The target is the bacterial damage-inducible protein DinB, or possibly one domain of it. Its site is a largely helical surface where leucines and methionines lie among charged side chains.

Target sequence: MNTEHFPDYYKNYVQNVPEGHPLDLLDYSLKELLSALMMITEDEASKGYAPGKWSIKDILQHLIDTERIFTYRALAFARGEGQELPGYDHDSYANNAMANYRSLKLLLEELKRLRVCTKDLFASFSEEMLQRKGVANGQTVSVEQLHYIIVGHELHHLKVINEKYEFKYKR

Starting minibinder, 68 residues: RLALDDLSDDELREGRASAFLYPGDEGRAAIRRILRAVAGVEDDEDDDEYDELIDEIIELEEEWLASQ

Backbone model:
Amino acid sequence: MNTEHFPDYYKNYVQNVPEGHPLDLLDYSLKELLSALMMITEDEASKGYAPGKWSIKDILQHLIDTERIFTYRALAFARGEGQELPGYDHDSYANNAMANYRSLKLLLEELKRLRVCTKDLFASFSEEMLQRKGVANGQTVSVEQLHYIIVGHELHHLKVINEKYEFKYKR
Amino acid sequence: RLALDDLSDDELREGRASAFLYPGDEGRAAIRRILRAVAGVEDDEDDDEYDELIDEIIELEEEWLASQ
């Protein structure tokens, strides 16, 4: 998609987002991610592609955490929040989440349920609310831009999974 | 007539992702569209021959989830 109106910080995420309605893109992105992960084993899900790299479970937990944070930002800005919102330390959250102690099933089910809530939140916003802006992590973004950033962030991690991780897939 | 062994791994994963993501009739319809594309058939609202294969795909997904 055209990234000209996005903060430079997010352009690498959103450049790979296809054209489409944001609510449809949330479904598209999740279906693509699920398709890549169906039939993997718990052992495959618990490993990174190299020492020190996130496992699939770490990535899933990170996607869940980040979607919760981005939807909080969207909620706050849609409600007229004037306060600048902080960034967060991705590595610290991943280390403290201990995602490998969680089952793959529960992570996938949490992401599915979270996505329903994300869609309901964005569908509730008026056109005027979608245009509202705020500052988070030093970046000025609109509520509508956060919608595309969630999709782009997920597709970025899917690209990493497809390019770096190898699975035998159990049929 | 399609069977599980006729599906590529990608086609099977997409079908199982659809079963996981969409409950009930919506999931079945999504899987049916995949199977029609594999078979090269574009229409047919009255094609019941896929119902058994759809059931098998859903059962595989439910078994996989139960094993996690």

All structures and outcomes here are computed, and none has been checked by experiment. In the starting model, the binder's first helix lies along target Leu30 to Met39, and its third helix reaches target Leu104, Lys105 and Leu108. Every swap is made in the binder, on the running best, which is initially the starting design.

Do p.Arg13Val and p.Ala17Ile leave predicted binding better or worse than the running best?

Result: Neither; it looks about equal, and the swaps are not kept. In the first helix, Val13 loses arginine's hydrogen bond to the target Ser35 backbone and its contacts with target Met38 and Tyr169. The larger Ile17 reaches Met38, which may compensate.

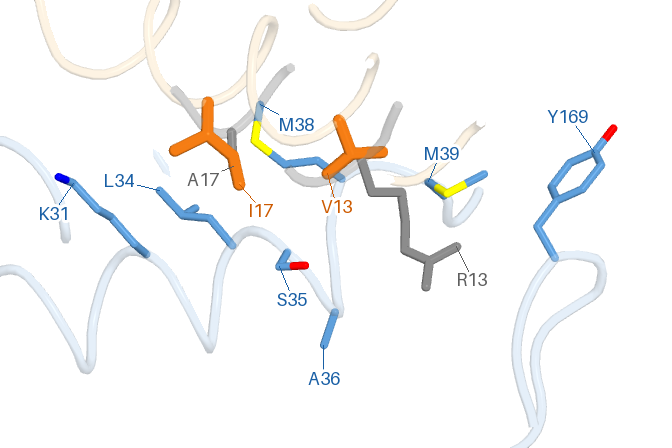
The p.Arg13Val and p.Ala17Ile swaps near target Ser35, Met38 and Tyr169, with old side chains gray, new ones orange and target residues blue. The close-ups each come from a single predicted structure, whose polar contacts are dashed; the description keeps to bonds found in a majority of the models.

What happens to predicted affinity when p.Trp64Leu and p.Gln68His are introduced?

Result: It falls sharply, and the mutant cannot be placed reliably. Binder Trp64, in the third helix, had bridged target Met38, Met39, Leu104 and Leu108 and hydrogen-bonded to the Ile40 backbone. Leucine is smaller and its side chain cannot donate that bond, though changing binder Gln68, beside target Lys105, may also matter.

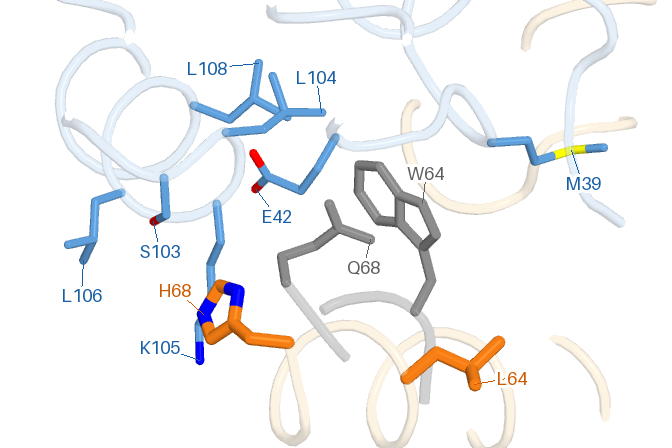
The p.Trp64Leu and p.Gln68His swaps, overlaid on the earlier pose, near target Met39, Leu104 and Lys105.

Claim: the mutant with p.Leu12Arg and p.Phe20Val is a better predicted binder. Agree or disagree?

Result: Disagree; it fares far worse, with no dependable binding arrangement. In the first helix, Leu12 had touched target Met39, while Phe20 nestled among target Leu34, Met38, Leu108, Glu109 and Lys112. Valine probably cannot fill that space, but the two effects are not separated.

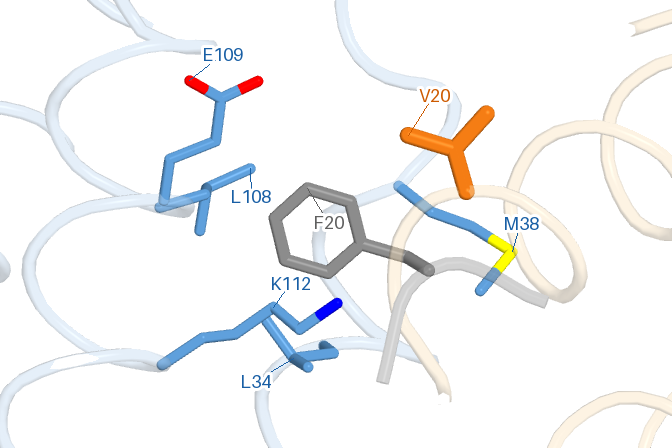
The p.Phe20Val swap near target Leu34, Met38 and Leu108.

Do p.Leu7Phe and p.Leu12Lys make modelled binding better or worse?

Result: Far worse, and the binder's placement becomes uncertain. Its loop residue Leu7 had a backbone hydrogen bond to target Arg171. Position 12 again gains a positive charge, which might sit poorly near target Met39 and Arg171, although the bulkier Phe7 could also be responsible.

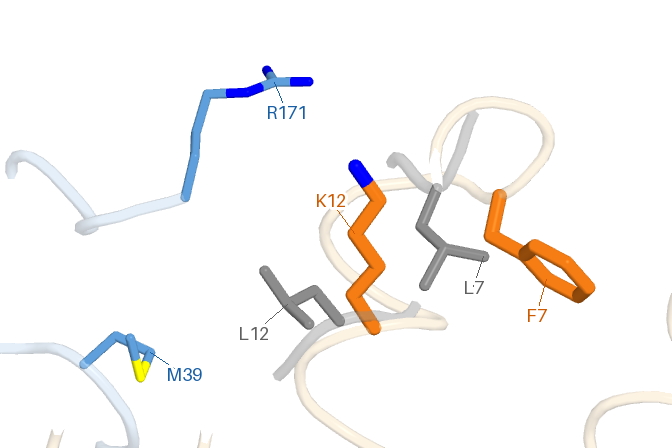
The p.Leu12Lys and p.Leu7Phe swaps near target Met39 and Arg171.

How does expected affinity respond to p.Arg13Met and p.Leu21Glu?

Result: It drops steeply, and no convincing complex emerges. Binder Leu21, in the first helix, had rested against target Leu30, Lys31 and Leu34, a largely greasy patch where burying a carboxylate is probably costly. Met13 also lacks the arginine group that could bond to the target Ser35 backbone.

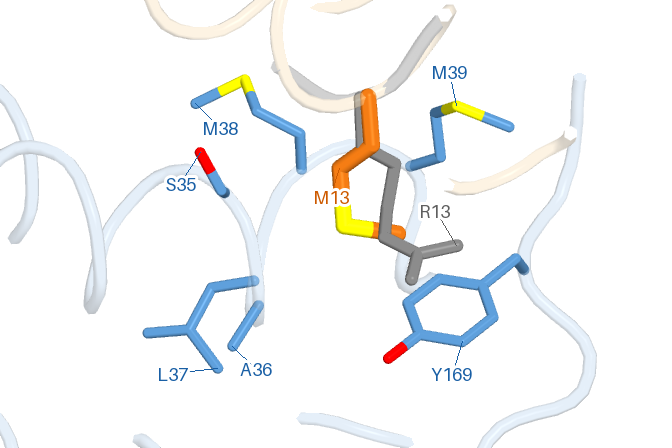
The p.Arg13Met swap, overlaid on the earlier pose, near target Ser35, Met38 and Tyr169.

Claim: p.Glu14His with p.Phe20Lys improves predicted binding. Agree or disagree?

Result: Disagree; it is much worse, with no trustworthy placement. The swaps remove the first-helix glutamate that formed a salt bridge with target Lys31 and put a positive charge where the ring met target Leu34, Leu108 and Lys112. Either could hurt.

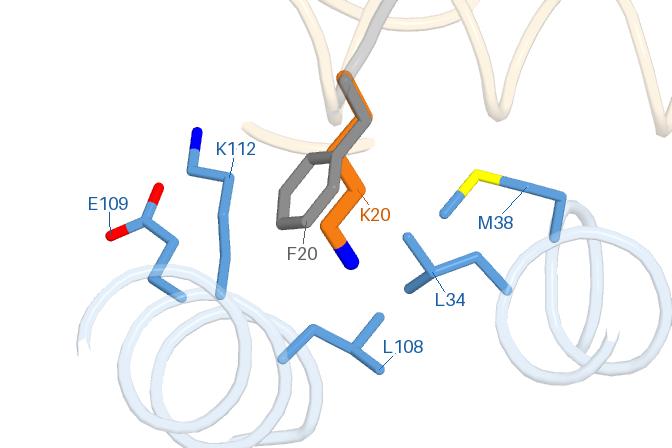
The p.Phe20Lys swap, overlaid on the earlier pose, near target Leu34, Leu108 and Lys112.

Is computed binding better or worse with p.Leu12Met and p.Leu65Glu?

Result: Worse. Binder Met12 still touches target Met39. In the third helix, Glu65 keeps contact with target Lys105 and adds a backbone hydrogen bond, but lies near target Glu109, suggesting repulsion. Binder Trp64 also loses its hold on target Met39 and the Ile40 backbone.

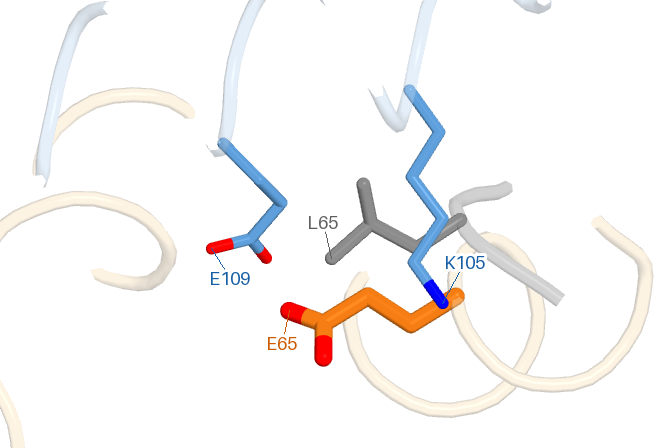
The p.Leu65Glu swap near target Lys105 and Glu109.

What happens to predicted affinity with p.Leu7Ser, p.Asp9Leu and p.Glu14Asn?

Result: It falls a long way, leaving the binding mode unresolved. Binder Asp9 and Glu14 had formed salt bridges from the first helix to target Arg171 and Lys31, respectively. Losing both charges is a plausible cause, though the loop swap may contribute.

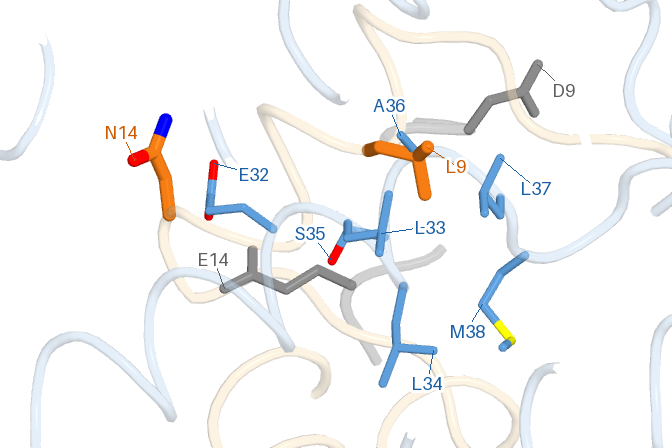
The p.Glu14Asn and p.Asp9Leu swaps, overlaid on the earlier pose, with target Glu32 through Met38.

Claim: the mutant with p.Arg16Met and p.Glu42Pro is predicted to beat the running best. Agree or disagree?

Result: Agree, by a wide margin, and it becomes the running best. In the first helix, Met16 meets target Met38 and Met39 as arginine did, but an uncharged chain may suit them better. Binder position 42 has no steady target contact before or after; proline might stiffen its loop. Binder Gln68 gains contact with target Leu104 and a hydrogen bond to the target Glu42 backbone, while binder Leu12 leaves target Met39. Neither swap can take sole credit.

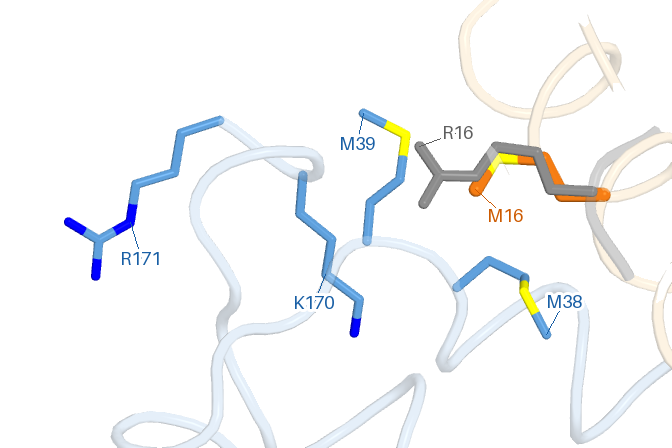
The p.Arg16Met swap near target Met38 and Met39.

Do p.Leu21Met, p.Leu35Val and p.Asp44Asn leave modelled binding better or worse?

Result: Better, and all three are carried forward. Binder Met21 retains target Leu30, Lys31 and Leu34, trading Lys112 for Asp27. A flexible hydrophobic chain may fit this patch well. Binder positions 35, in the second helix, and 44, in a loop, make no lasting contact but could act indirectly.

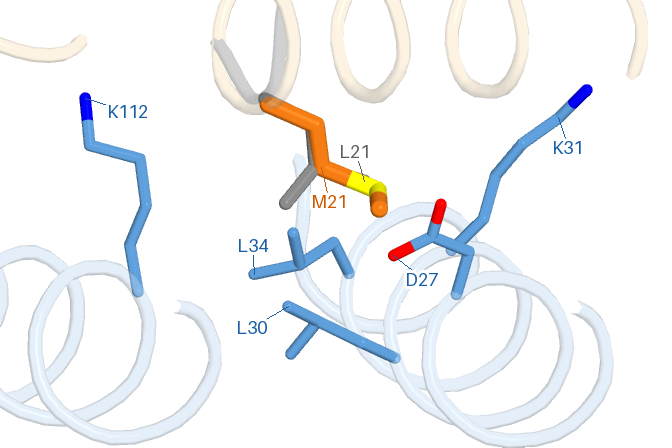
The p.Leu21Met swap near target Asp27, Leu30, Lys31 and Leu34.

Where does expected affinity go with p.Glu14Pro and p.Met21Arg?

Result: Sharply down, with no reliable fit to the target. Proline removes the charge that paired with target Lys31 and may distort the first helix. Arginine brings a positive charge toward that same lysine and its neighbouring leucines, probably another mismatch.

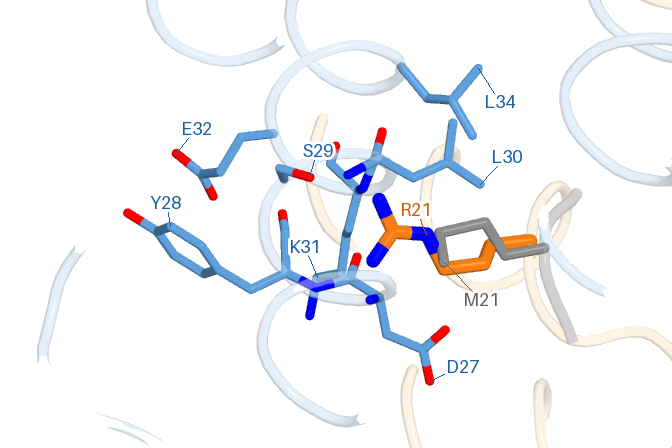
The p.Met21Arg swap, overlaid on the earlier pose, near target Leu30, Lys31 and Leu34.

Claim: p.Glu11Asp with p.Glu45Asp strengthens computed binding. Agree or disagree?

Result: Disagree; it is about equal, so the running best stays. Both binder residues, in the first helix and a loop respectively, shorten while keeping their charge. Neither engages the target consistently before or after.

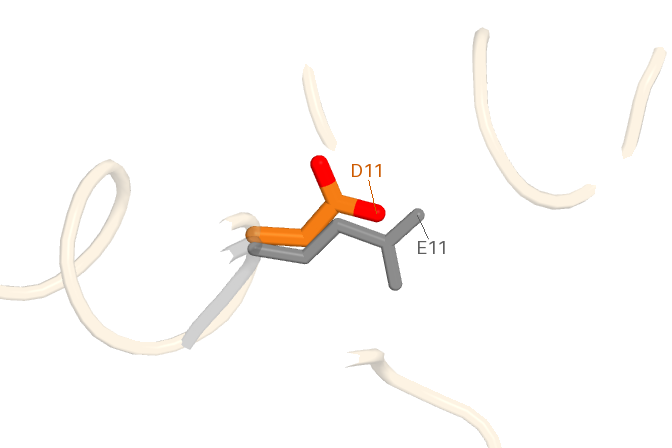
The p.Glu11Asp swap, with no target residue close enough to draw.

Will predicted binding be better or worse after p.Ser18Leu and p.Glu61Met?

Result: Better, and both join the running best. In the first helix, Ser18 only grazed target Lys31, whereas Leu18 lies against it, plausibly using the lysine's hydrocarbon stem. Position 61, in the third helix, just brushes target Met38 either way, so contacts reveal little about its share. The gain comes despite binder Glu14 now lying near the like-charged target Glu32.

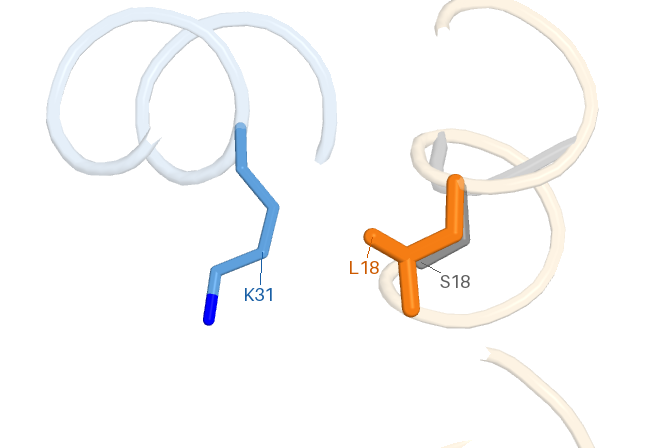
The p.Ser18Leu swap beside target Lys31.

What do p.Arg13Val and p.Trp64Tyr do to modelled affinity?

Result: It falls. Binder Tyr64 keeps the hydrogen bond to the target Ile40 backbone but loses target Leu37, Leu104 and Leu108, suggesting that tryptophan's breadth matters. Binder Val13 gains target Met39 but gives up the bond to Ser35, so it may share the blame.

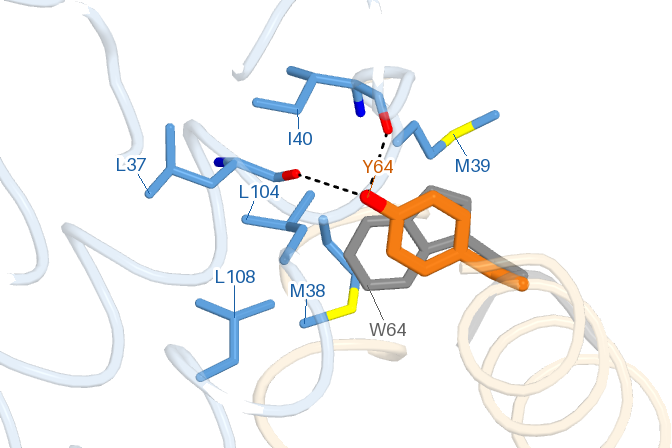
The p.Trp64Tyr swap near target Leu37, Ile40, Leu104 and Leu108.

Claim: the mutant with p.Arg13Met and p.Phe20Trp is expected to bind better. Agree or disagree?

Result: Disagree; it does far worse. Binder Met13 loses the hydrogen bond to target Ser35, and Trp20 loses contact with target Leu34. Binder Trp64 and Gln68 both part from target Leu104, so the larger ring may be shifting how the binder sits.

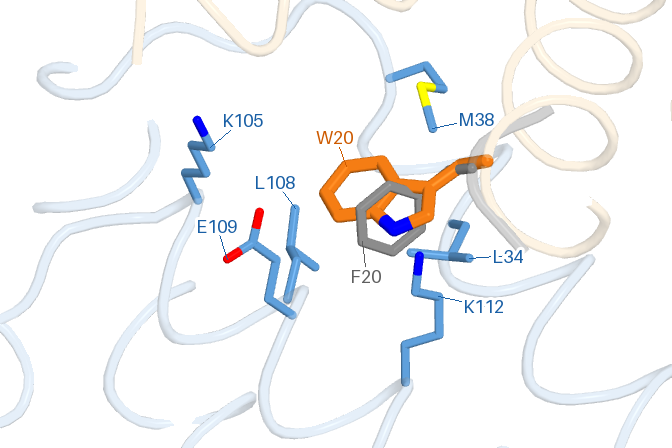
The p.Phe20Trp swap near target Leu34, Met38 and Leu108.

Do p.Met16Ile, p.Ala17Ile and p.Phe20Tyr leave computed binding better or worse?

Result: Much worse. Binder Ile16 loses target Met39, and Tyr20 loses target Met38, Leu108 and Glu109. Binder Ile17 adds target Lys31 and Met38, but binder Leu18 leaves Lys31. The tyrosine hydroxyl may be hard to bury, or the branched isoleucines may crowd the interface.

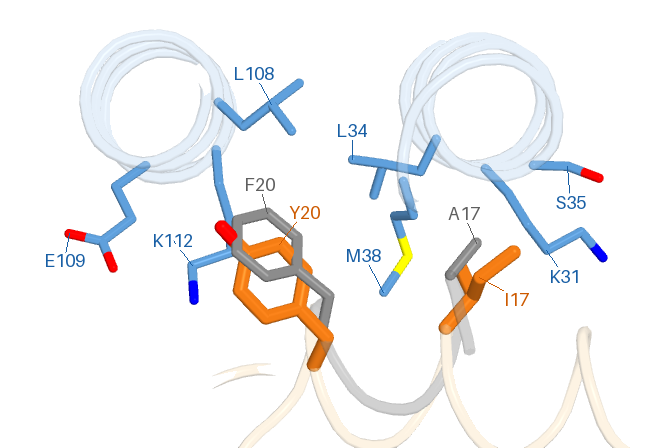
The p.Phe20Tyr and p.Ala17Ile swaps near target Lys31, Leu34, Met38 and Leu108.

What happens to predicted affinity when p.Tyr22Gly and p.Trp64Tyr are introduced?

Result: It falls. Glycine removes a hydrogen bond from a binder loop to target Asp27. Binder Tyr64 bonds to the backbones of target Met39 and Ile40, yet again loses Leu37, Leu104 and Leu108. The extra bond apparently cannot offset these losses.

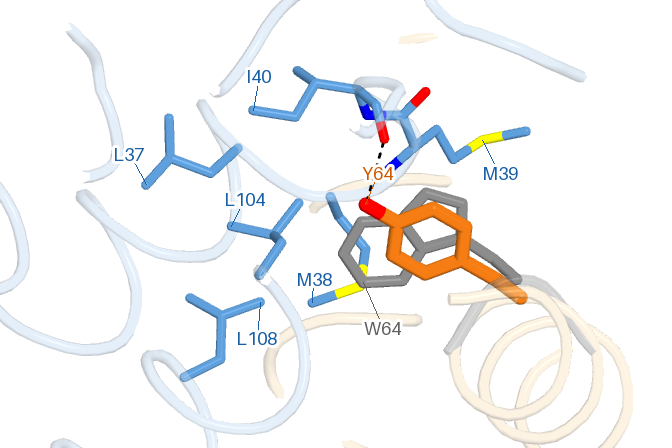
The p.Trp64Tyr swap near target Met39, Ile40, Leu104 and Leu108.

The overall best design carries p.Arg16Met, p.Ser18Leu, p.Leu21Met, p.Leu35Val, p.Glu42Pro, p.Asp44Asn and p.Glu61Met. It is predicted to bind far better than the start, with a confidently modelled interface.

Final sequence: RLALDDLSDDELREGMALAFMYPGDEGRAAIRRIVRAVAGVPDNEDDDEYDELIDEIIELMEEWLASQ

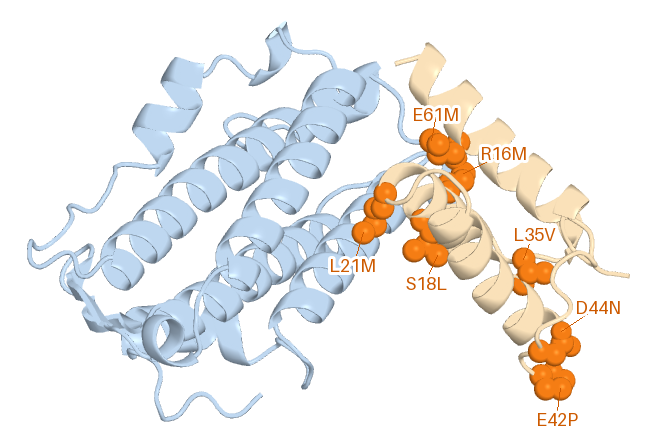
The final complex, with the target pale blue, the binder pale orange and side chains that differ from the start as orange spheres.

What does this target want from a binder? Because swaps always come in groups, each preference is an inference. The predictions favor two aromatic anchors: binder Phe20 against target Leu34, Met38 and Leu108, and binder Trp64 spanning the target's methionines and leucines while bonding to its Ile40 backbone. Around them they favor nonpolar chains, with binder Met16 on target Met38 and Met39, Leu18 on target Lys31, and Met21 beside target Leu30 and Leu34. The best model also has polar links from binder Arg13, Glu14 and Tyr22 to target Ser35, Lys31 and Asp27, respectively, and from binder Gln68 to the target Glu42 backbone.

The predictions disfavor mutants that resize either anchor or make it more polar, put charge at binder positions 12 or 21, remove binder Glu14, or place an acid at binder position 65, near target Glu109.